# Substitutions in a minibinder against a ferritin-like diiron protein

The target was a bacterial ferritin-like diiron domain-containing protein, with this sequence: MNNFICQICGDAYLGEEKPKNCPFCGAREHFIKVGKEADPIVNQKIEISEISGRNLEETLALELRANLIYLCMASVAHRYELKAMYKRLAKVEMEHAVIVTKLLNIALPKVEEQTCSQDDIENFKKTIELEEHAAGLYSKFAKESEEQNIKIFFTALNQAEQDHIELIKNYL

The starting design was a 75-residue minibinder: MRRPLTPKEREFLRLLREALRSYDPNDPFDVRRAASMLELNLEGLDSESAAAIADALENGGLEAYGEIIRRLIAQ

This is the structural model for those sequences.
């Protein structure tokens, strides 16, 4: 059994093998390090530029809305497998939001209730739309980042959103 | 006193203590992160094992994390 630490969220997975993705934030395998090799971005002191601050605030709002949308979709999904999938996606989006609050040193803001369709197919389409929008923004935010650690953060989020898109496409 | 930890529980606790050193129990952001980490890594443990681990953390000066585990068990 080993201690695998995600470089993005800083959370530890205790297991026999390195996970393919961080089970907390979805970061890909190359962001996962063994114990002492880890230096997670959430534990680093980073001066946040004005541009990155605005981008992180936009990210926070987007991730919190996505969290609520996925919880809605979980509540209405017609199969247990879909309920479990949406609950997992909601947890990942909340983990992203928590990382952003740590980087900005702010409390979680209140976000408006979100709605979703009663139709699983419409929810798959909505999910792809949300994840594609997020992926596009995070690619842009990574390019705009002066801070290497913020660039790495948005790169990892972009990759996680792409992986969510591939996951949902398997149900269509 | 609770029963002695099994060999597997002792190894798990050792690794868990090592992981928790990177969290500040007085920082609310780190406490929230630690709760998420504990929830996932305790998945699949029975209530008795999780309670034994919580006791060990509390006896070792990591009361905040033991409290989190007890709340997770109560769910």
């Amino acid at each position: 059994m080993n201690n695998f630490i995600c470089q993005i969220c800083g959370d530890a997975y205790l297991g026999e093998e390195k996970p393919k993705n961080c089970p907390f934030c979805g970061a890909r395998e190359h962001f996962i390090k063994v114990g002492k090799e880890a230096d997670p971005i959430v534990n680093q002191k980073i001066e946040i530029s004005e541009i990155s601050g605005r981008n992180l605030e936009e990210t926070l709002a987007l991730e919190l809305r996505a969290n609520l949308i996925y919880l809605c979709m979980a509540s209405v999904a017609h199969r247990y497998e879909l309920k479990a999938m949406y609950k997992r996606l909601a947890k990942v989006e909340m983990e992203h939001a928590v990382i952003v609050t740590k980087l900005l040193n702010i409390a979680l803001p209140k976000v408006e209730e979100q709605t979703c369709s009663q139709d699983d197919i419409e929810n798959f389409k909505k999910t792809i739309e949300l994840e594609e929008h997020a992926a596009g923004l995070y690619s842009k935010f990574a390019k705009e980042s002066e801070e290497q650690n913020i660039k790495i953060f948005f790169t990892a989020l972009n990759q996680a959103e792409q992986d969510h898109i591939e996951l949902i496409k398997n149900y269509l | 006193m609770r029963r002695p930890l099994t060999p597997k529980e002792r190894e798990f606790l050792r690794l868990l203590r090592e992981a928790l050193r990177s969290y500040d129990p007085n920082d609310p952001f780190d406490v929230r992160r630690a709760a998420s980490m504990l929830e996932l890594n305790l998945e699949g443990l029975d209530s008795e094992s999780a309670a034994a681990i919580a006791d060990a953390l509390e006896n070792g000066g990591l009361e905040a994390y033991g409290e989190i585990i007890r709340r997770l068990i109560a769910q």

The site had two main parts. One lay near the target's N-terminus, where M1, N2, N3, the stretch from C9 to L14 and the loop residues P23 and F24 offered hydrophobic side chains, accessible strand backbone and the acidic D11. The other was mostly helical and included K91, E95, V98 and K102, along with L108 in a loop. The binder met these surfaces with helix 1, helix 2 and the loop between them. Every structure and every effect described here was computed rather than measured.

Variant 1. When S36N was introduced into the starting design, predicted binding improved. Binder S36, on helix 2, only grazed target F24 and E95, and the asparagine did the same. An amide reaches farther than a serine hydroxyl and offers more ways to hydrogen bond, but no new contact appeared to explain the gain. S36N was carried forward, and this variant became the running best.

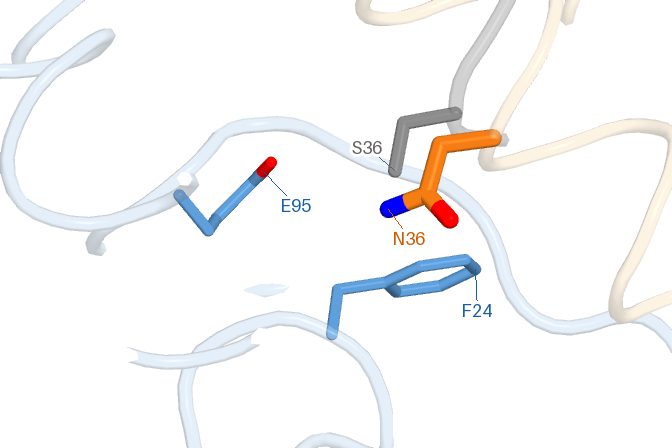
Binder substitution S36N near target F24 and E95, with the old side chain in gray, the new one in orange and the target residues in blue. In every panel, a dashed line is a polar contact in that particular model; some don't hold up in repeat predictions, and the text doesn't count them.

Variant 2. Consider L15V+F29I, which improved predicted binding over the running best. On helix 1, the smaller valine kept the leucine's packing against target M1 and L14 and exchanged N2 for N3. On helix 2, F29 had rested against target T101 and I106, whereas isoleucine lay against K102 and L108. Binder R32 also gained contact with target L108, while binder R33 lost a hydrogen bond to the backbone of target G10. Compact, branched side chains may have fitted these surfaces better, although neither substitution could be credited alone. Both were kept.

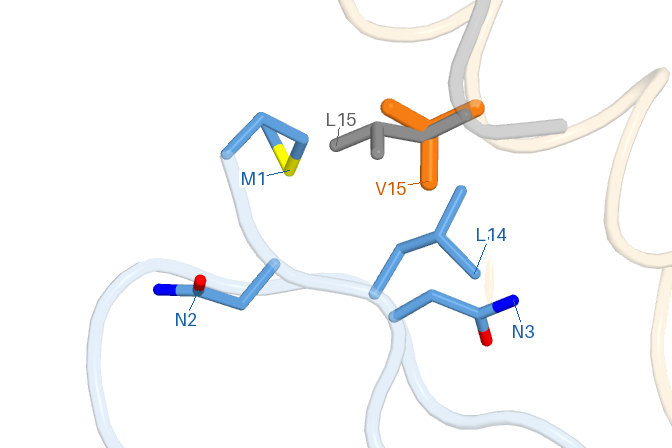
Binder substitution L15V with target M1, N2, N3 and L14.

Variant 3. Carrying I29F+L40A, the binder was greatly impaired in predicted binding relative to the running best. Binder L40, on helix 2, had covered a hydrophobic patch formed by target Y13, P23 and F24, of which alanine reached only F24. The restored phenylalanine at position 29 met target V42, V98 and K102, but neither it nor binder R32 retained contact with L108. A new hydrogen bond from binder Y23 to the backbone of target A12 did not compensate. Uncovering the patch probably contributed to the loss, and the pair was discarded.

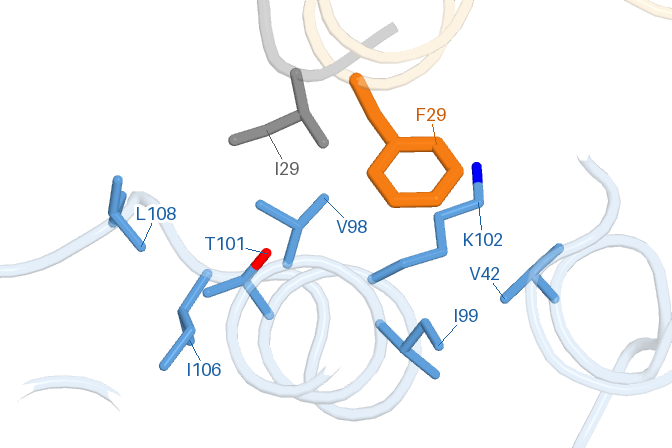
Binder substitution I29F among target residues including V42, V98, K102 and L108.

Variant 4. Y23M+N41W was flagged for a large predicted loss of affinity. In the running best, the binder's loop residue Y23 hydrogen bonded to target D11, while N41 on helix 2 bonded to the backbone of target A12 and L14. Methionine lacks the tyrosine hydroxyl, and the bulky tryptophan cannot both donate and accept hydrogen bonds as an amide does. The variant could not be placed reliably on the target, so this explanation was inferred from the old contacts alone. The running best was retained.

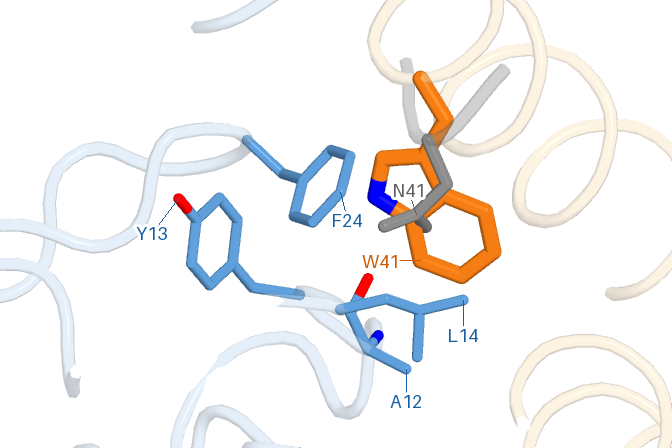
Binder substitution N41W with target A12, Y13, L14 and F24.

Variant 5. If the binder underwent Y23N+R32M, its complex with the target was predicted to form far less readily. Asparagine is polar but much shorter than tyrosine, and may have been unable to reach target D11 from the loop. On helix 2, methionine removed the charge of R32, which had leaned on target L108. No dependable bound arrangement emerged to show which change mattered more, and neither was adopted.

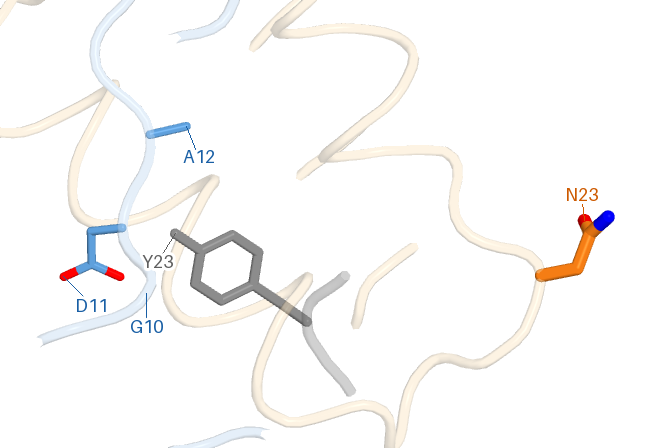
Binder substitution Y23N, laid onto the earlier design's pose, with target G10, D11 and A12.

Variant 6. The thing to know about V15S+R33L is that it greatly weakened the modelled interaction. Binder R33, on helix 2, had formed a salt bridge with target D11, hydrogen bonded to the backbone of C9 and lain against V98, despite sitting near the positive charge of target K102. Leucine could supply neither polar interaction. Serine, meanwhile, put a small polar group where V15 had met target M1, N3 and L14. Either change could have been costly, but the variant's own contacts were too uncertain to read. Both were dropped.

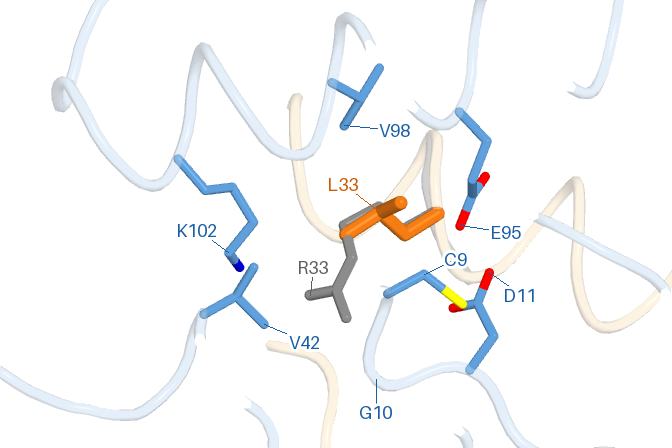
Binder substitution R33L with target residues including C9, D11, V98 and K102.

Variant 7. When S22G+R71A was introduced into the running best, predicted binding improved. Neither S22 on helix 1 nor R71 on helix 4 had made a persistent contact with the target. Afterward, G22 just brushed target N43, and A71 remained out of contact. The neighboring binder residue Y23 gained a hydrogen bond to the backbone of target A12, while binder I29 lost its contact with target L108. Glycine permits backbone angles that other residues disfavor, so it may have let the loop settle more closely, although a contribution from R71A could not be excluded. Both substitutions joined the running best.

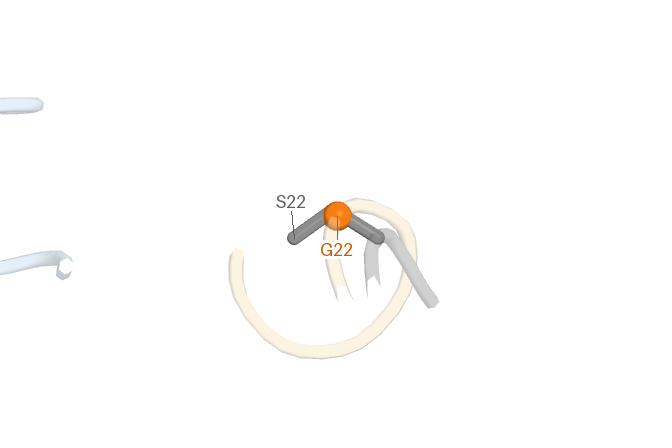
Binder substitution S22G, with no target residue near enough to be drawn.

Variant 8. Consider V15F+N36D, which worsened predicted binding. Phenylalanine kept the valine's contacts with target M1, N3 and L14 and added N2. Aspartate, however, placed a negative charge near target E95, which the neutral N36 had touched only lightly. Binder E11 also lost its packing against target M1, and binder Y23 its bond to the A12 backbone. Charge repulsion was a plausible cause, though the larger ring might also have shifted helix 1. The running best stayed as it was.

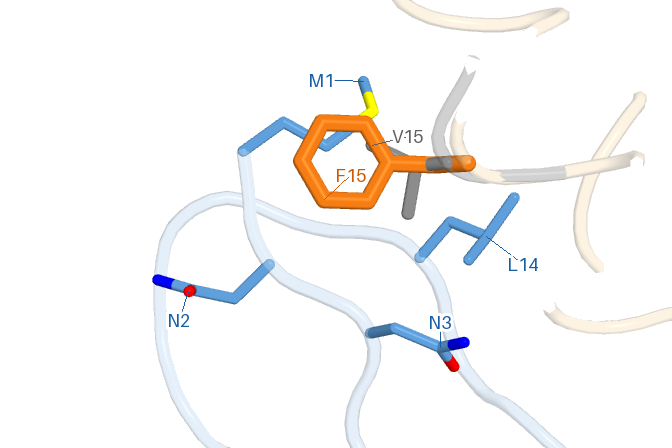
Binder substitution V15F with target M1, N2, N3 and L14.

Variant 9. Carrying V15I+I29Q, the binder was predicted to bind far more weakly than the running best. Isoleucine at position 15 still met target M1, N3 and L14, and glutamine at position 29 still met K102, although binder Y23 lost its hydrogen bond to the backbone of target A12. These modest differences did not explain so large a decline. Possibly the polar glutamine was a poorer partner for the hydrocarbon part of the lysine side chain. Neither substitution was kept.

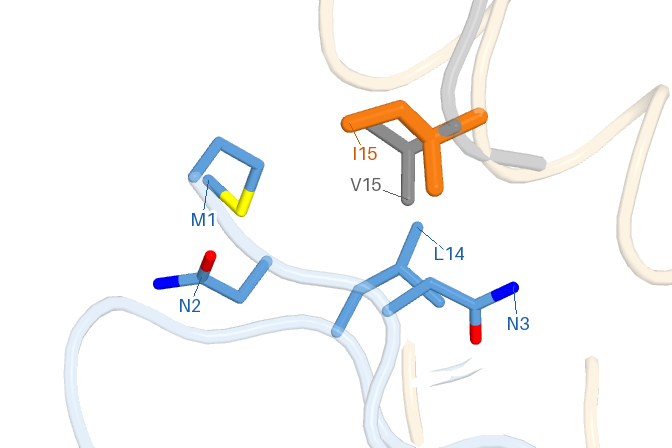
Binder substitution V15I with target M1, N2, N3 and L14.

Variant 10. The flag on E18Y+M37I was a large expected loss of affinity. Binder E18, on helix 1, had made only glancing contact with target N3, whereas M37, on helix 2, had nestled against target A12 and F24. Methionine is long and flexible, and isoleucine, which branches next to the backbone, may not have filled the same space. The variant had no trustworthy placement on the target, however, and the new tyrosine could also have interfered. The pair was set aside.

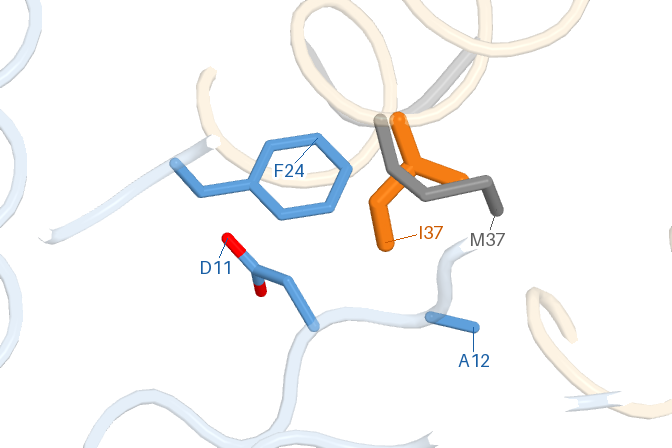
Binder substitution M37I with target D11, A12 and F24.

Variant 11. If the binder took on R33E+E39M, the complex was expected to form much less readily. Both helix 2 residues had made salt bridges, R33 with target D11 and E39 with target K91. Glutamate at position 33 would face an acid with another acid, and methionine at position 39 had no charge to pair with the lysine. Any relief of the repulsion between binder R33 and target K102 was apparently outweighed, although no reliable complex was available to confirm this reading. The running best was unchanged.

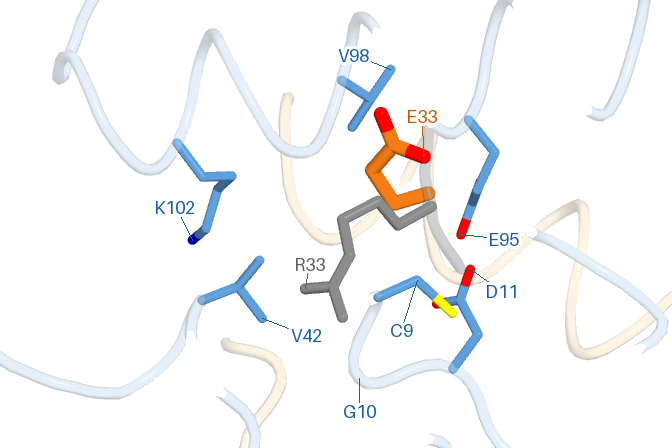
Binder substitution R33E, laid onto the earlier design's pose, with target residues including C9, D11, V98 and K102.

Variant 12. The main point about M37I+L40M is that it sharply weakened the predicted interaction. Both helix 2 positions still touched target F24, but position 37 exchanged target A12 for D11, and position 40 kept P23 while losing Y13. Binder E11 no longer met target M1, and binder Y23 lost its bond to the A12 backbone. A new hydrogen bond from binder N36 to target E95 did not make up the difference. Since both replacements were hydrophobic, the result suggested that shape mattered on this patch. They were not carried forward.

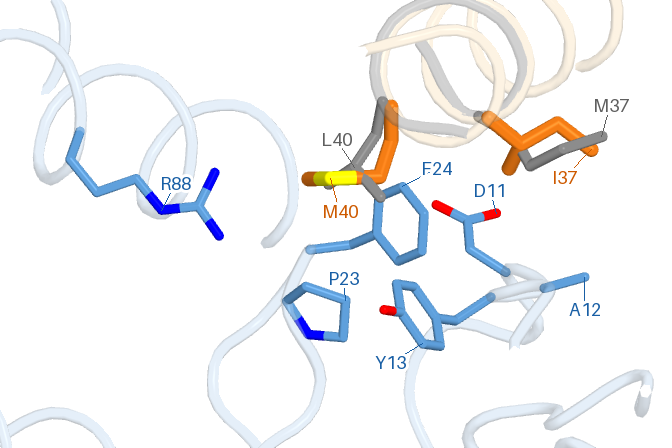
Binder substitutions M37I+L40M with target residues including D11, A12, Y13, P23 and F24.

Variant 13. When Y65F was introduced into the running best, predicted binding held about steady. Position 65 lay on helix 4, where neither tyrosine nor phenylalanine made lasting contact with the target, so the hydroxyl presumably mattered little to the interface. The running best kept its tyrosine.

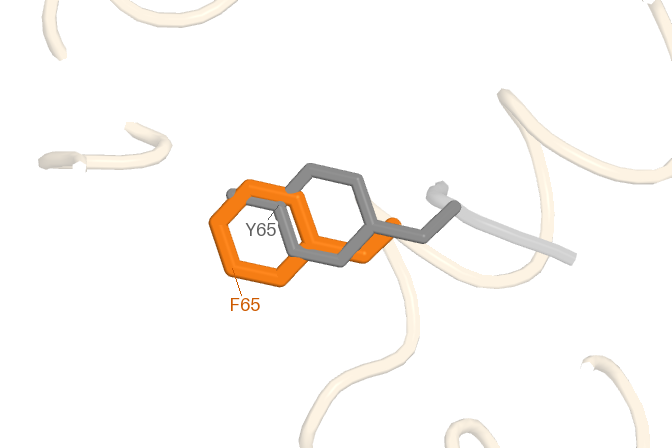
Binder substitution Y65F, with no target residue close enough to be shown.

Variant 14. Consider A19Y+M37I, which made predicted binding much worse. Binder A19, on helix 1, had sat in light contact with target N3, A12 and L14, where a tyrosine ring might have lacked room. M37I again replaced the methionine that lay against target A12 and F24. The bound arrangement was uncertain, and because M37I had already accompanied large losses, the decline could not be assigned to A19Y. Neither was retained.

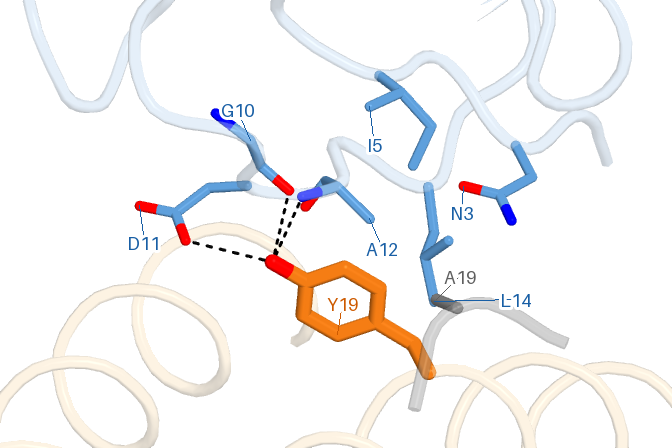
Binder substitution A19Y with target residues including N3, A12 and L14.

Variant 15. Carrying A19Y+L40G, the binder was severely impaired in predicted binding compared with the running best. Glycine removed the side chain that had covered target Y13, P23 and F24, and it also tends to destabilize helices. Tyrosine at position 19 again risked crowding the target strand around A12 and L14. With no credible bound structure, both explanations remained inferences, and the pair was rejected.

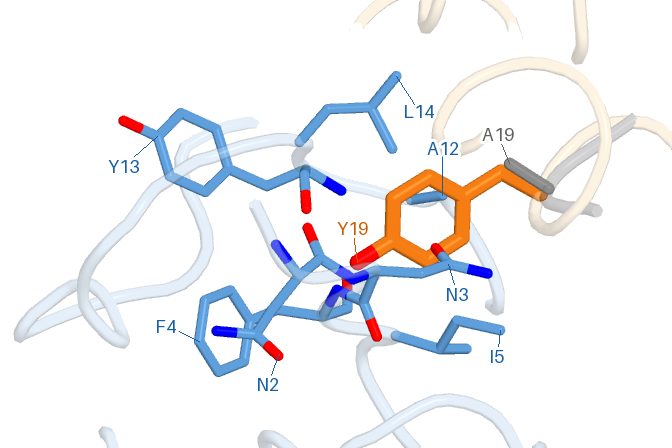
Binder substitution A19Y, laid onto the earlier design's pose, with target residues including N3, A12, Y13 and L14.

The best design overall was variant 7, which carried L15V+S22G+F29I+S36N+R71A. It was predicted to bind far better than the starting design, and its interface was modelled with confidence.

Its sequence was: MRRPLTPKEREFLRVLREALRGYDPNDPIDVRRAANMLELNLEGLDSESAAAIADALENGGLEAYGEIIRALIAQ

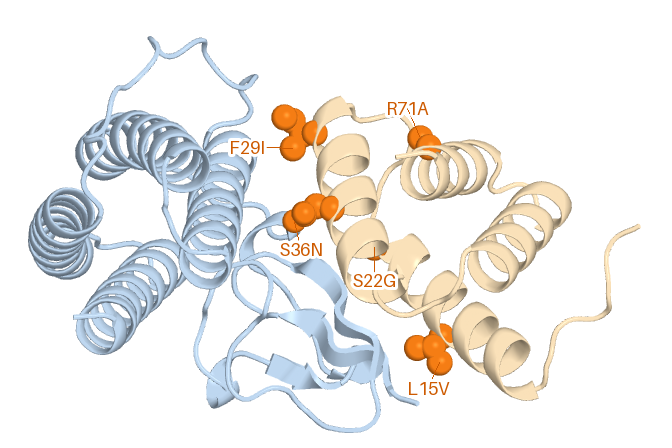
The whole final complex, with the target in pale blue, the binder in pale orange and the side chains that differ from the starting design as orange spheres.

Against this target, the predictions favored a binder that combined close hydrophobic packing with polar contacts to the stretch from C9 to L14. On helix 1, nonpolar F12, V15 and L16 gathered around target L14, with E11, F12 and V15 also meeting M1. On helix 2, a flexible methionine at position 37 and a leucine at position 40 covered target A12, Y13, P23 and F24. The polar contacts came from a tyrosine at position 23 and an arginine at position 33, both reaching target D11 and nearby backbone, and from an asparagine at position 41 that bonded to the backbone of A12 and L14. On the target's helical surface, acidic binder residues paired with lysines, E39 with K91 and D27 and D30 with K102, while binder I29 and R32 lay against K102 and L108, respectively.

The predictions also favored compact hydrophobic residues at binder positions 15 and 29, glycine at 22 and a neutral amide at 36. They disfavored variants that shortened or reshaped L40, put isoleucine at 37 or a large ring at 19, placed an acid near target D11 or E95, or replaced Y23, R33 or N41. Because most substitutions were tested in pairs, these preferences were better supported as combinations than as rules for single positions.